Sequence changes in a 68-residue minibinder, one candidate at a time

The target is dTDP-4-dehydrorhamnose 3,5-epimerase.

Target sequence: MTIKVRKSIFTDILVLAPSRHIDDRGFFSESWNSRDMQVAGIQFNWVQENHSFSKSAGTIRGLHYQIPPHAQTKLVRCGRGSFKDIFVDIRMSSETYGQWGSEIISFDEGNQILVPEGFAHGFITLEPNTEIIYKCSDFYDPASEGTISYQDPDLSIDWGLSEKPTLVSPKDQNGLRFQDLISPFK

Starting binder sequence: MSILDLTDDEFVEVFREFVRDVLEAFRERFAEAIRSGGSPARFAKLGRSLARNMRNLDRYARRWLESR

The two are predicted to dock like this:
Amino acid sequence: MTIKVRKSIFTDILVLAPSRHIDDRGFFSESWNSRDMQVAGIQFNWVQENHSFSKSAGTIRGLHYQIPPHAQTKLVRCGRGSFKDIFVDIRMSSETYGQWGSEIISFDEGNQILVPEGFAHGFITLEPNTEIIYKCSDFYDPASEGTISYQDPDLSIDWGLSEKPTLVSPKDQNGLRFQDLISPFK
Amino acid sequence: MSILDLTDDEFVEVFREFVRDVLEAFRERFAEAIRSGGSPARFAKLGRSLARNMRNLDRYARRWLESR
């Protein structure tokens, strides 16, 4: 098996570590292998892959979800640099509803995170020139898109901002308050 | 979707569905814990989780009332 499941968070979020084969040239890694994923019990129909590049550290995107039938599971990795991946359990009957967590994902660590449907998702970049690459189990659908405020006082997410964020889009600045959310997820 | 956009009838239906879904999920979790011979610590954790879910439902209802 070329991938190790390191831990789970809120039951269904998985932190993964593909093997890196290191020599004097650098490394080779199967960053995704469908057979190894299947053996690990991870079977999704990946239909889209996204690539973001952030010039500045402190760039925030999120917190995003899509409602059924266009809900998304995401498999997220770092192409360059590092970021803090943020996830919020918005499954209404979950034992951990309304709790958030984070995981640092980096080029150097080579780790990945699987974020299932039912989580609102975002990140903050920790280095300049950070690349984030992720697969999605459903296509982007603007009519299904929802945004929860990254600054929500009830969630009280620790983005690690001792300084103000460098860049946040107008859409992400205007996310819904968590207390007002009618989650479609159970 | 925001609770602020609901009519009275819509809120009542949404709230009823949330209560039903929480109770069903925890009924299933307690039943499974019994079948698997779960420890007292596991049952205590489930009880605390249920209490947390009930508090979430309470906050939901209070937010609706404040929006009226």

Everything that follows, structures and binding outcomes alike, was calculated by models; none of it was measured at the bench.

1. The first candidate carried N56→Y, in the binder's second helix. Once it was introduced, the predicted interaction between binder and target strengthened. Asparagine 56 had rested against the target's Y97. The tyrosine kept that neighbor and also reached G98 and F178. Elsewhere, the binder's F18 lost its contact with I182, while V14 picked one up. A likely reason for the gain is that a large aromatic ring covers more of this partly aromatic patch than a small polar side chain can. Y56 was carried forward into the parent.

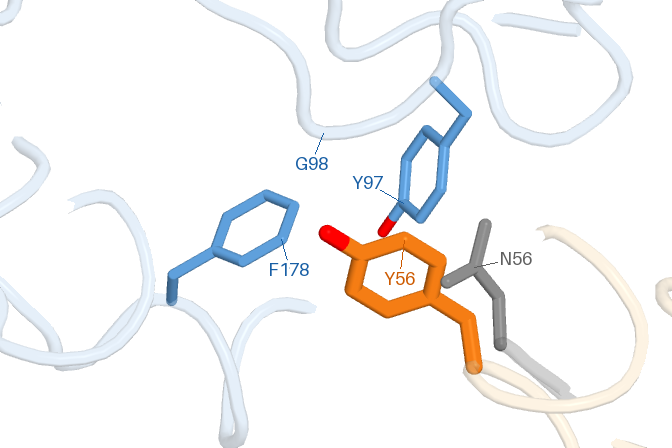
Close-up of N56→Y near target residues Y97, G98 and F178, with the old side chain gray, the new one orange and the target's residues blue. In every panel, a dashed line is a polar contact in that particular model; the text follows the consensus of the predictions, so the two can differ.

2. Next came N53→R, one helical turn before position 56. Built from the parent, this candidate was predicted to be neither a stronger nor a weaker binder. Asparagine 53 had used its side chain to hydrogen-bond the target's backbone at M92 and S94. Arginine kept the M92 bond, lost the one at S94, and lay against M92 and Y97. My inference is that the longer side chain's extra contact roughly paid for the lost hydrogen bond. The parent kept N53.

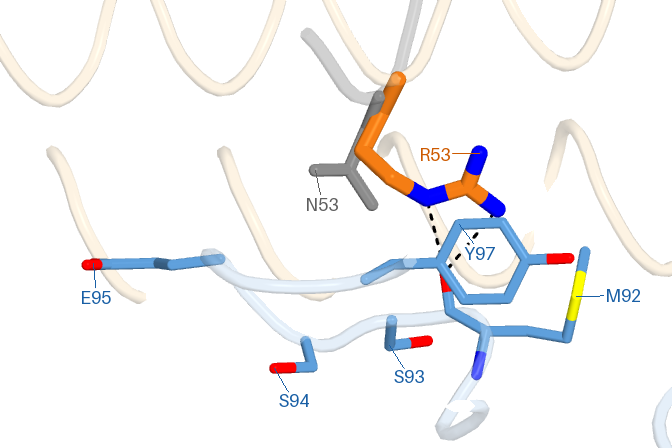
Close-up of N53→R beside target residues M92, S93, S94, E95 and Y97.

3. R29→H changed a residue in the first helix. Model output for this candidate was severely impaired binding to the target. In the parent, R29 formed a salt bridge with the target's E95, and its side chain hydrogen-bonded the backbone of S93. With histidine, the model gave no placement reliable enough to read contacts from. Histidine is shorter and mostly uncharged at neutral pH, so it was probably a poorer partner for the acidic E95. R29 stayed.

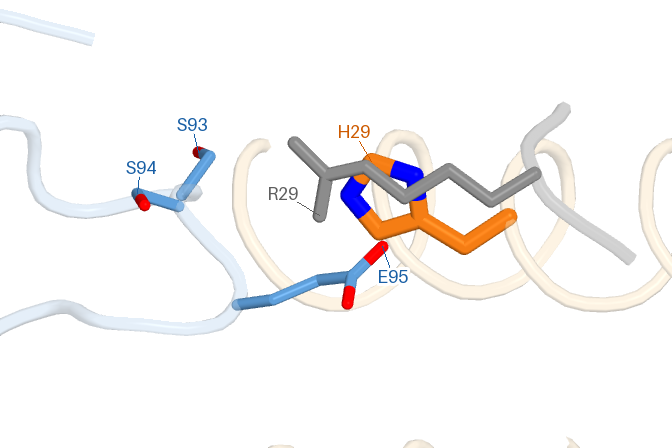
Close-up of R29→H with target residues S93, S94 and E95.

4. F18→L was also in helix 1. Once it was introduced, the predicted interaction persisted essentially unaltered. Phenylalanine 18 had lain against the target's M92, and leucine kept only a marginal touch there. The binder's L57 gained contact with M92, while R59 lost a salt bridge with the target's D154. Both side chains at 18 are hydrophobic, which may be why the swap was tolerated, with L57 perhaps covering some of what the smaller leucine gave up. The parent kept F18.

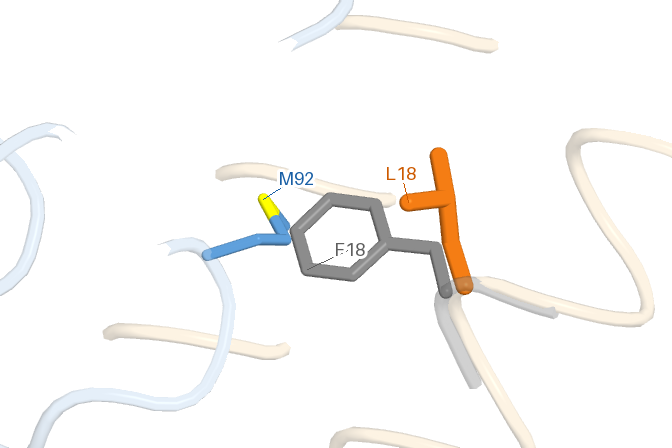
Close-up of F18→L next to target residue M92.

5. L4→A fell in the loop at the start of the binder. The candidate was built from the parent and was predicted to be a much weaker binder. Leucine 4 had rested against D180 of the target. For the alanine version, the model found no dependable arrangement, so there were no new contacts to compare. The plain inference is one of size: alanine has too little side chain to replace what leucine covered. L4 remained in the parent.

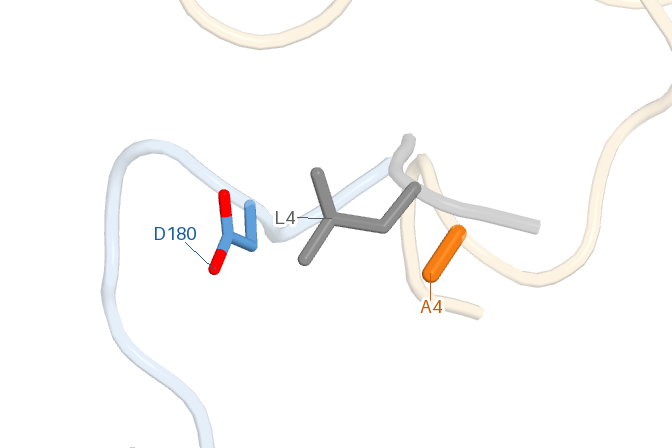
Close-up of L4→A at target residue D180.

6. This candidate combined two changes, D21→T/Y60→Q, one in each helix. Model output was improved binding to the target. Aspartate 21 had formed a salt bridge with the target's K186. Threonine still touched K186 but could not pair with its charge, and the binder's E17 took up a salt bridge there instead. Tyrosine 60 had lain against M92, whereas the glutamine side chain hydrogen-bonded the target's backbone at Q179 and L181. Glutamine's polar amide suits exposed backbone, which may have helped, but the two changes came together and the credit can't be divided. Both joined the parent.

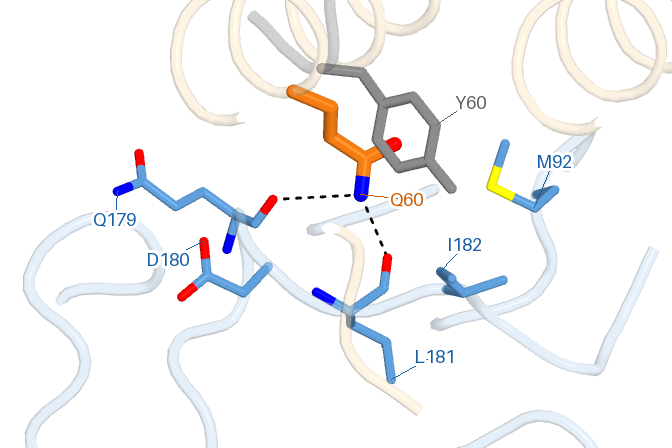
Close-up of Y60→Q, one of the two changes, near target residues M92, Q179, D180, L181 and I182.

7. M1→L changed the very first residue. Once it was introduced, the predicted interaction between binder and target weakened. Methionine 1 made a backbone-to-backbone hydrogen bond with the target's I182 and also lay against it. Leucine kept the backbone bond but lost the side-chain contact. Leucine is shorter and branched, so it may simply have filled this spot less well. M1 stayed in the parent.

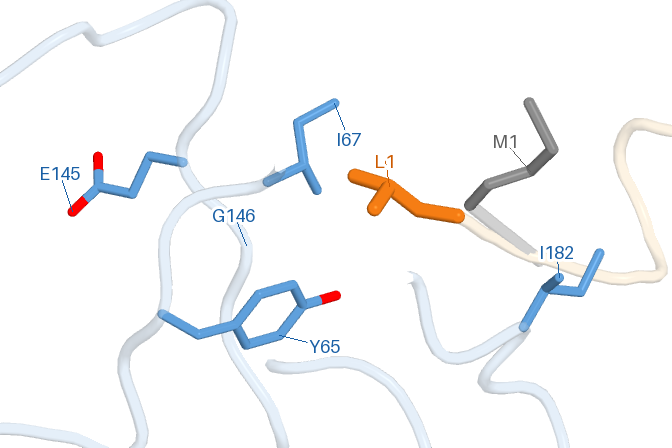
Close-up of M1→L with target residues Y65, I67, E145, G146 and I182.

8. Y56→D/Q60→M altered two neighboring turns of helix 2. Built from the parent, this candidate was predicted to be a far weaker binder. Tyrosine 56 had touched Y97, G98 and F178, with a side-chain hydrogen bond to the backbone of G98, and Q60 had bonded the backbone of Q179 and L181. The model lost confidence in where the binder sat, so neither new side chain could be assigned contacts. Aspartate lacks the aromatic ring and methionine lacks the amide, and either loss could have hurt; the pair doesn't tell us which did. The parent kept Y56 and Q60.

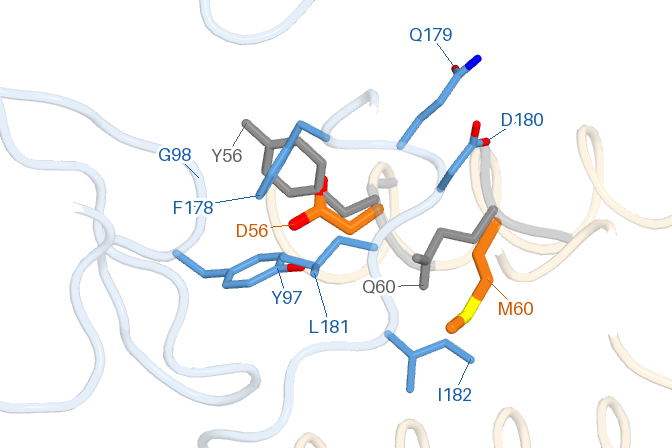
Close-up of Y56→D/Q60→M, laid onto the earlier design's pose, around target residues Y97, G98, F178, Q179, D180, L181 and I182.

9. F26→E/Q60→N touched both helices. Model output was badly impaired binding to the target. Phenylalanine 26 had rested against the target's E95, while Q60 held its two backbone hydrogen bonds at Q179 and L181. Again the predicted complex was too uncertain to read. Glutamate at 26 would put a negative charge near the negative E95, a plausible source of repulsion, but asparagine's shorter reach at 60 could also have contributed. Neither change was kept.

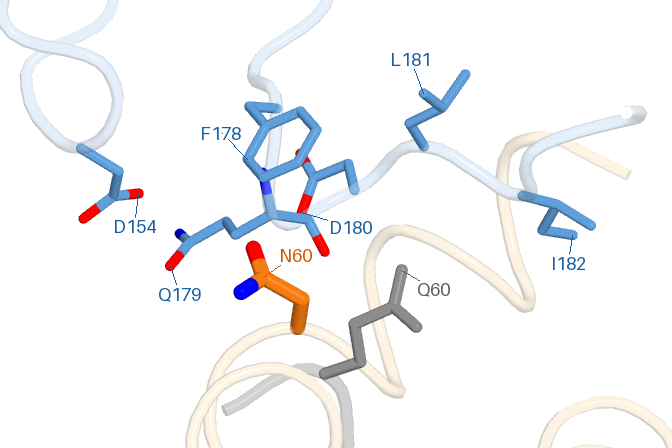
Close-up of Q60→N, one of the two changes, laid onto the earlier design's pose, with target residues D154, F178, Q179, D180, L181 and I182.

10. L4→F returned to the opening loop. Once it was introduced, the predicted interaction with the target strengthened. The direct contact looked the same on paper: leucine had lain against D180, and so did phenylalanine. Farther away, V22 and Y56 both gained contact with the target's M92, and Y56 formed a hydrogen bond with Y97 while leaving G98. The larger aromatic side chain may offer more surface at position 4, though the listed contact there doesn't prove it. F4 was carried forward.

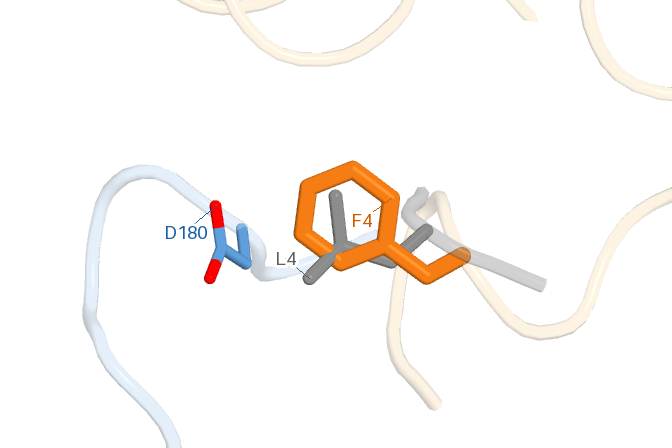
Close-up of L4→F against target residue D180.

11. I3→V sat right beside the new F4. This candidate, built from the parent, was predicted to be a much weaker binder. Isoleucine 3 made a backbone-to-backbone hydrogen bond with the target's D180 and touched both D180 and I182. Valine kept the bond and the D180 contact but lost I182. The whole binder also shifted, and Y56 gave up its contact with M92 and its bond to Y97. Valine is one carbon smaller, so it probably filled the site less fully. I3 stayed.

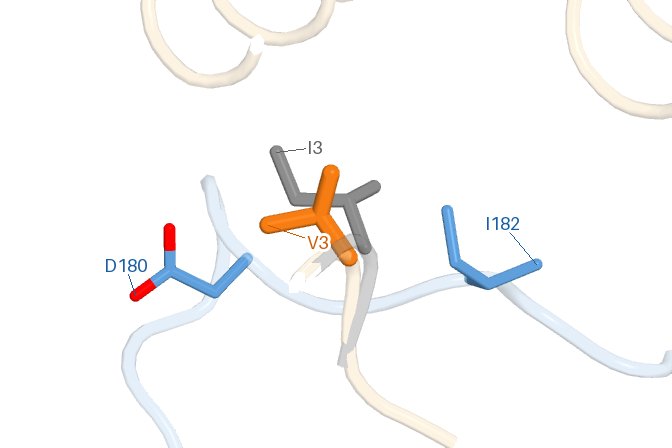
Close-up of I3→V with target residues D180 and I182.

12. M1→L came up again, now alongside F4. Model output was strongly impaired binding to the target. This time leucine kept both the backbone hydrogen bond and the side-chain contact with I182, so the local contacts don't explain the drop. Elsewhere, V22 lost M92 and S93, and F18 moved from I182 to Y97, while V14 gained I182 and T21 gained M92. Those losses may have mattered, but that is as far as the evidence goes. M1 remained in the parent.

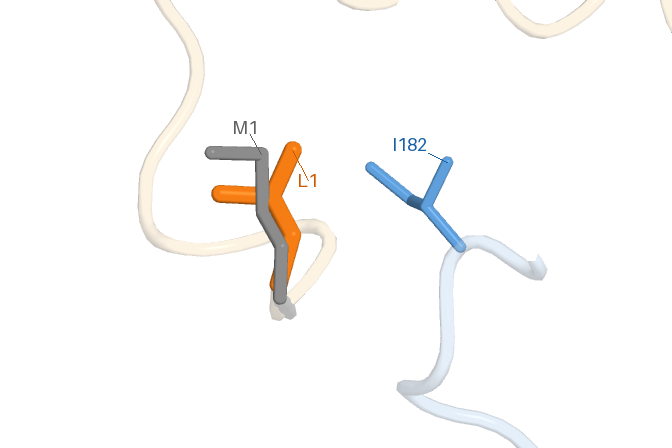
Close-up of M1→L at target residue I182, in the parent carrying F4.

13. N53→R was also revisited in the updated parent. Once it was introduced, the predicted interaction weakened. Arginine kept asparagine's side-chain hydrogen bonds to the backbone of M92 and S94, and added contact with M92 and Y97. Yet R29 lost its salt bridge with E95, and the binder's R20 ended up near the target's K186. Losing one favorable charge pair and bringing two positive charges together would plausibly outweigh the local gains. N53 was kept.

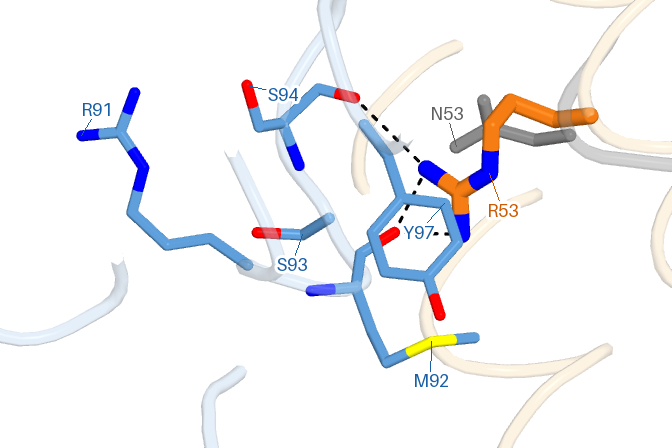
Close-up of N53→R near target residues R91, M92, S93, S94 and Y97.

14. I3→V/N53→R put two earlier changes into one candidate. Built from the parent, it was predicted to be a far weaker binder. Valine 3 held on to the backbone bond with D180 and the contacts with D180 and I182. Arginine 53 touched Y97 and kept its bond to the backbone of M92, but not the one at S94. F26 also lost E95, and T21 lost K186. The reduced contact around E95 and K186 may have contributed, but the pair can't assign blame to either change. The parent was unchanged.

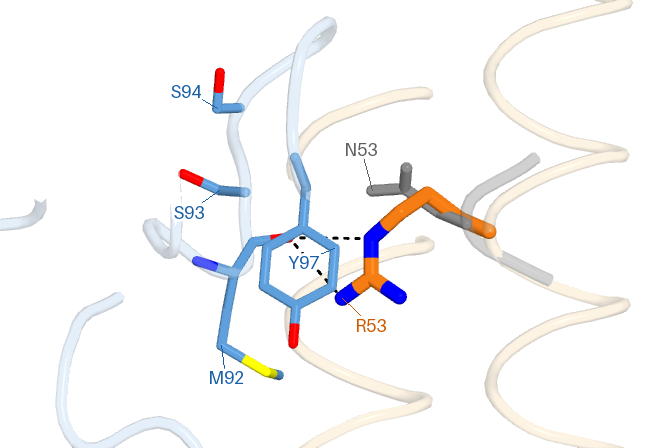
Close-up of N53→R, one of the two changes, beside target residues M92, S93, S94 and Y97.

15. S2→Y was another change in the opening loop. Model output was strongly impaired binding to the target. Serine 2 had made only marginal contact with L176, D180 and I182. With tyrosine, no trustworthy placement emerged. A bulky ring probably didn't fit where a small side chain had sat between two residues already engaged with the target. S2 stayed.

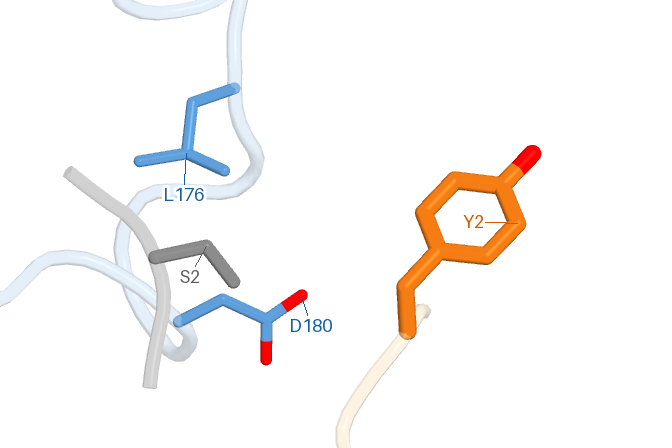
Close-up of S2→Y, laid onto the earlier design's pose, near target residues L176 and D180.

16. M1→L/D9→E paired the first residue with one in helix 1. Once both were introduced, the predicted interaction weakened greatly. Leucine kept the backbone bond to I182 but lost the side-chain contact. Position 9 had no steady contact with the target before or after. I3 lost D180, V22 lost S93, and N53 lost its bond to the backbone of M92. Leucine's poorer fit is a reasonable suspect, but D9→E was never tried alone. Neither change was adopted.

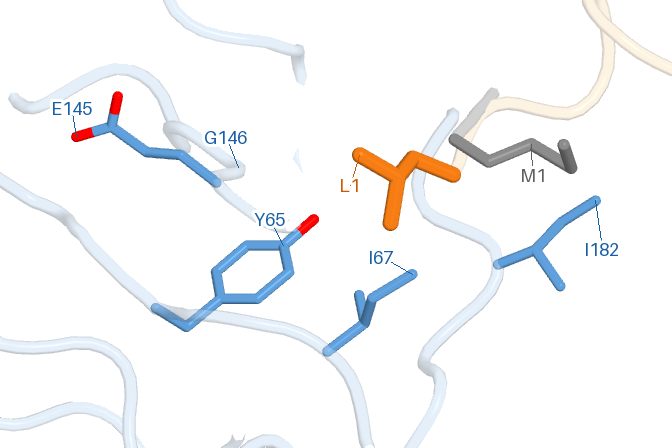
Close-up of M1→L, one of the two changes, with target residues Y65, I67, E145, G146 and I182.

The overall best was therefore the parent set by the tenth candidate, carrying L4→F, D21→T, N56→Y and Y60→Q. It was predicted to bind far better than the starting design.

Final binder sequence: MSIFDLTDDEFVEVFREFVRTVLEAFRERFAEAIRSGGSPARFAKLGRSLARNMRYLDRQARRWLESR

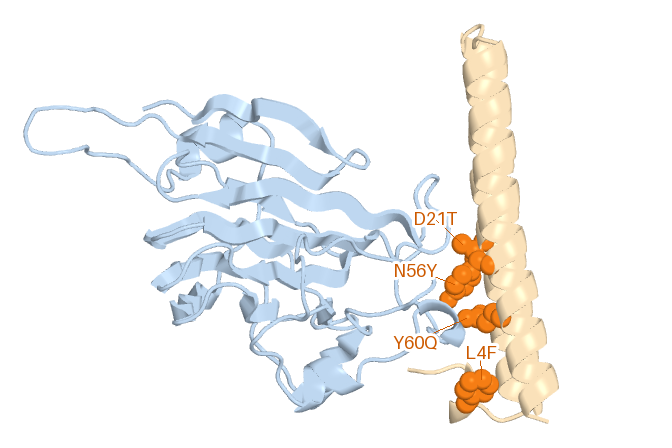
The whole final complex, with the target pale blue, the binder pale orange and the side chains that differ from the start shown as orange spheres.

So what does this target seem to want? In the opening loop, the predictions favor methionine at 1, isoleucine at 3 and a large hydrophobic side chain at 4, where phenylalanine did better than leucine and alanine did much worse. These residues meet D180 and I182. Position 2 is best left small.

In helix 1, arginine at 29 suits the acidic E95. Phenylalanine at 26 looks worth keeping, and an acid there looks risky, though that was only tested in a pair. Position 18 tolerated leucine in place of phenylalanine, at least in an early parent.

In helix 2, the predictions favor tyrosine at 56, against Y97 and F178. Glutamine at 60 appears suited to the exposed backbone at Q179 and L181, but every test there came with a second change. Asparagine at 53 remains the safer choice: arginine was neutral at first and harmful later. That is a useful reminder that a verdict on one residue can depend on the rest of the binder.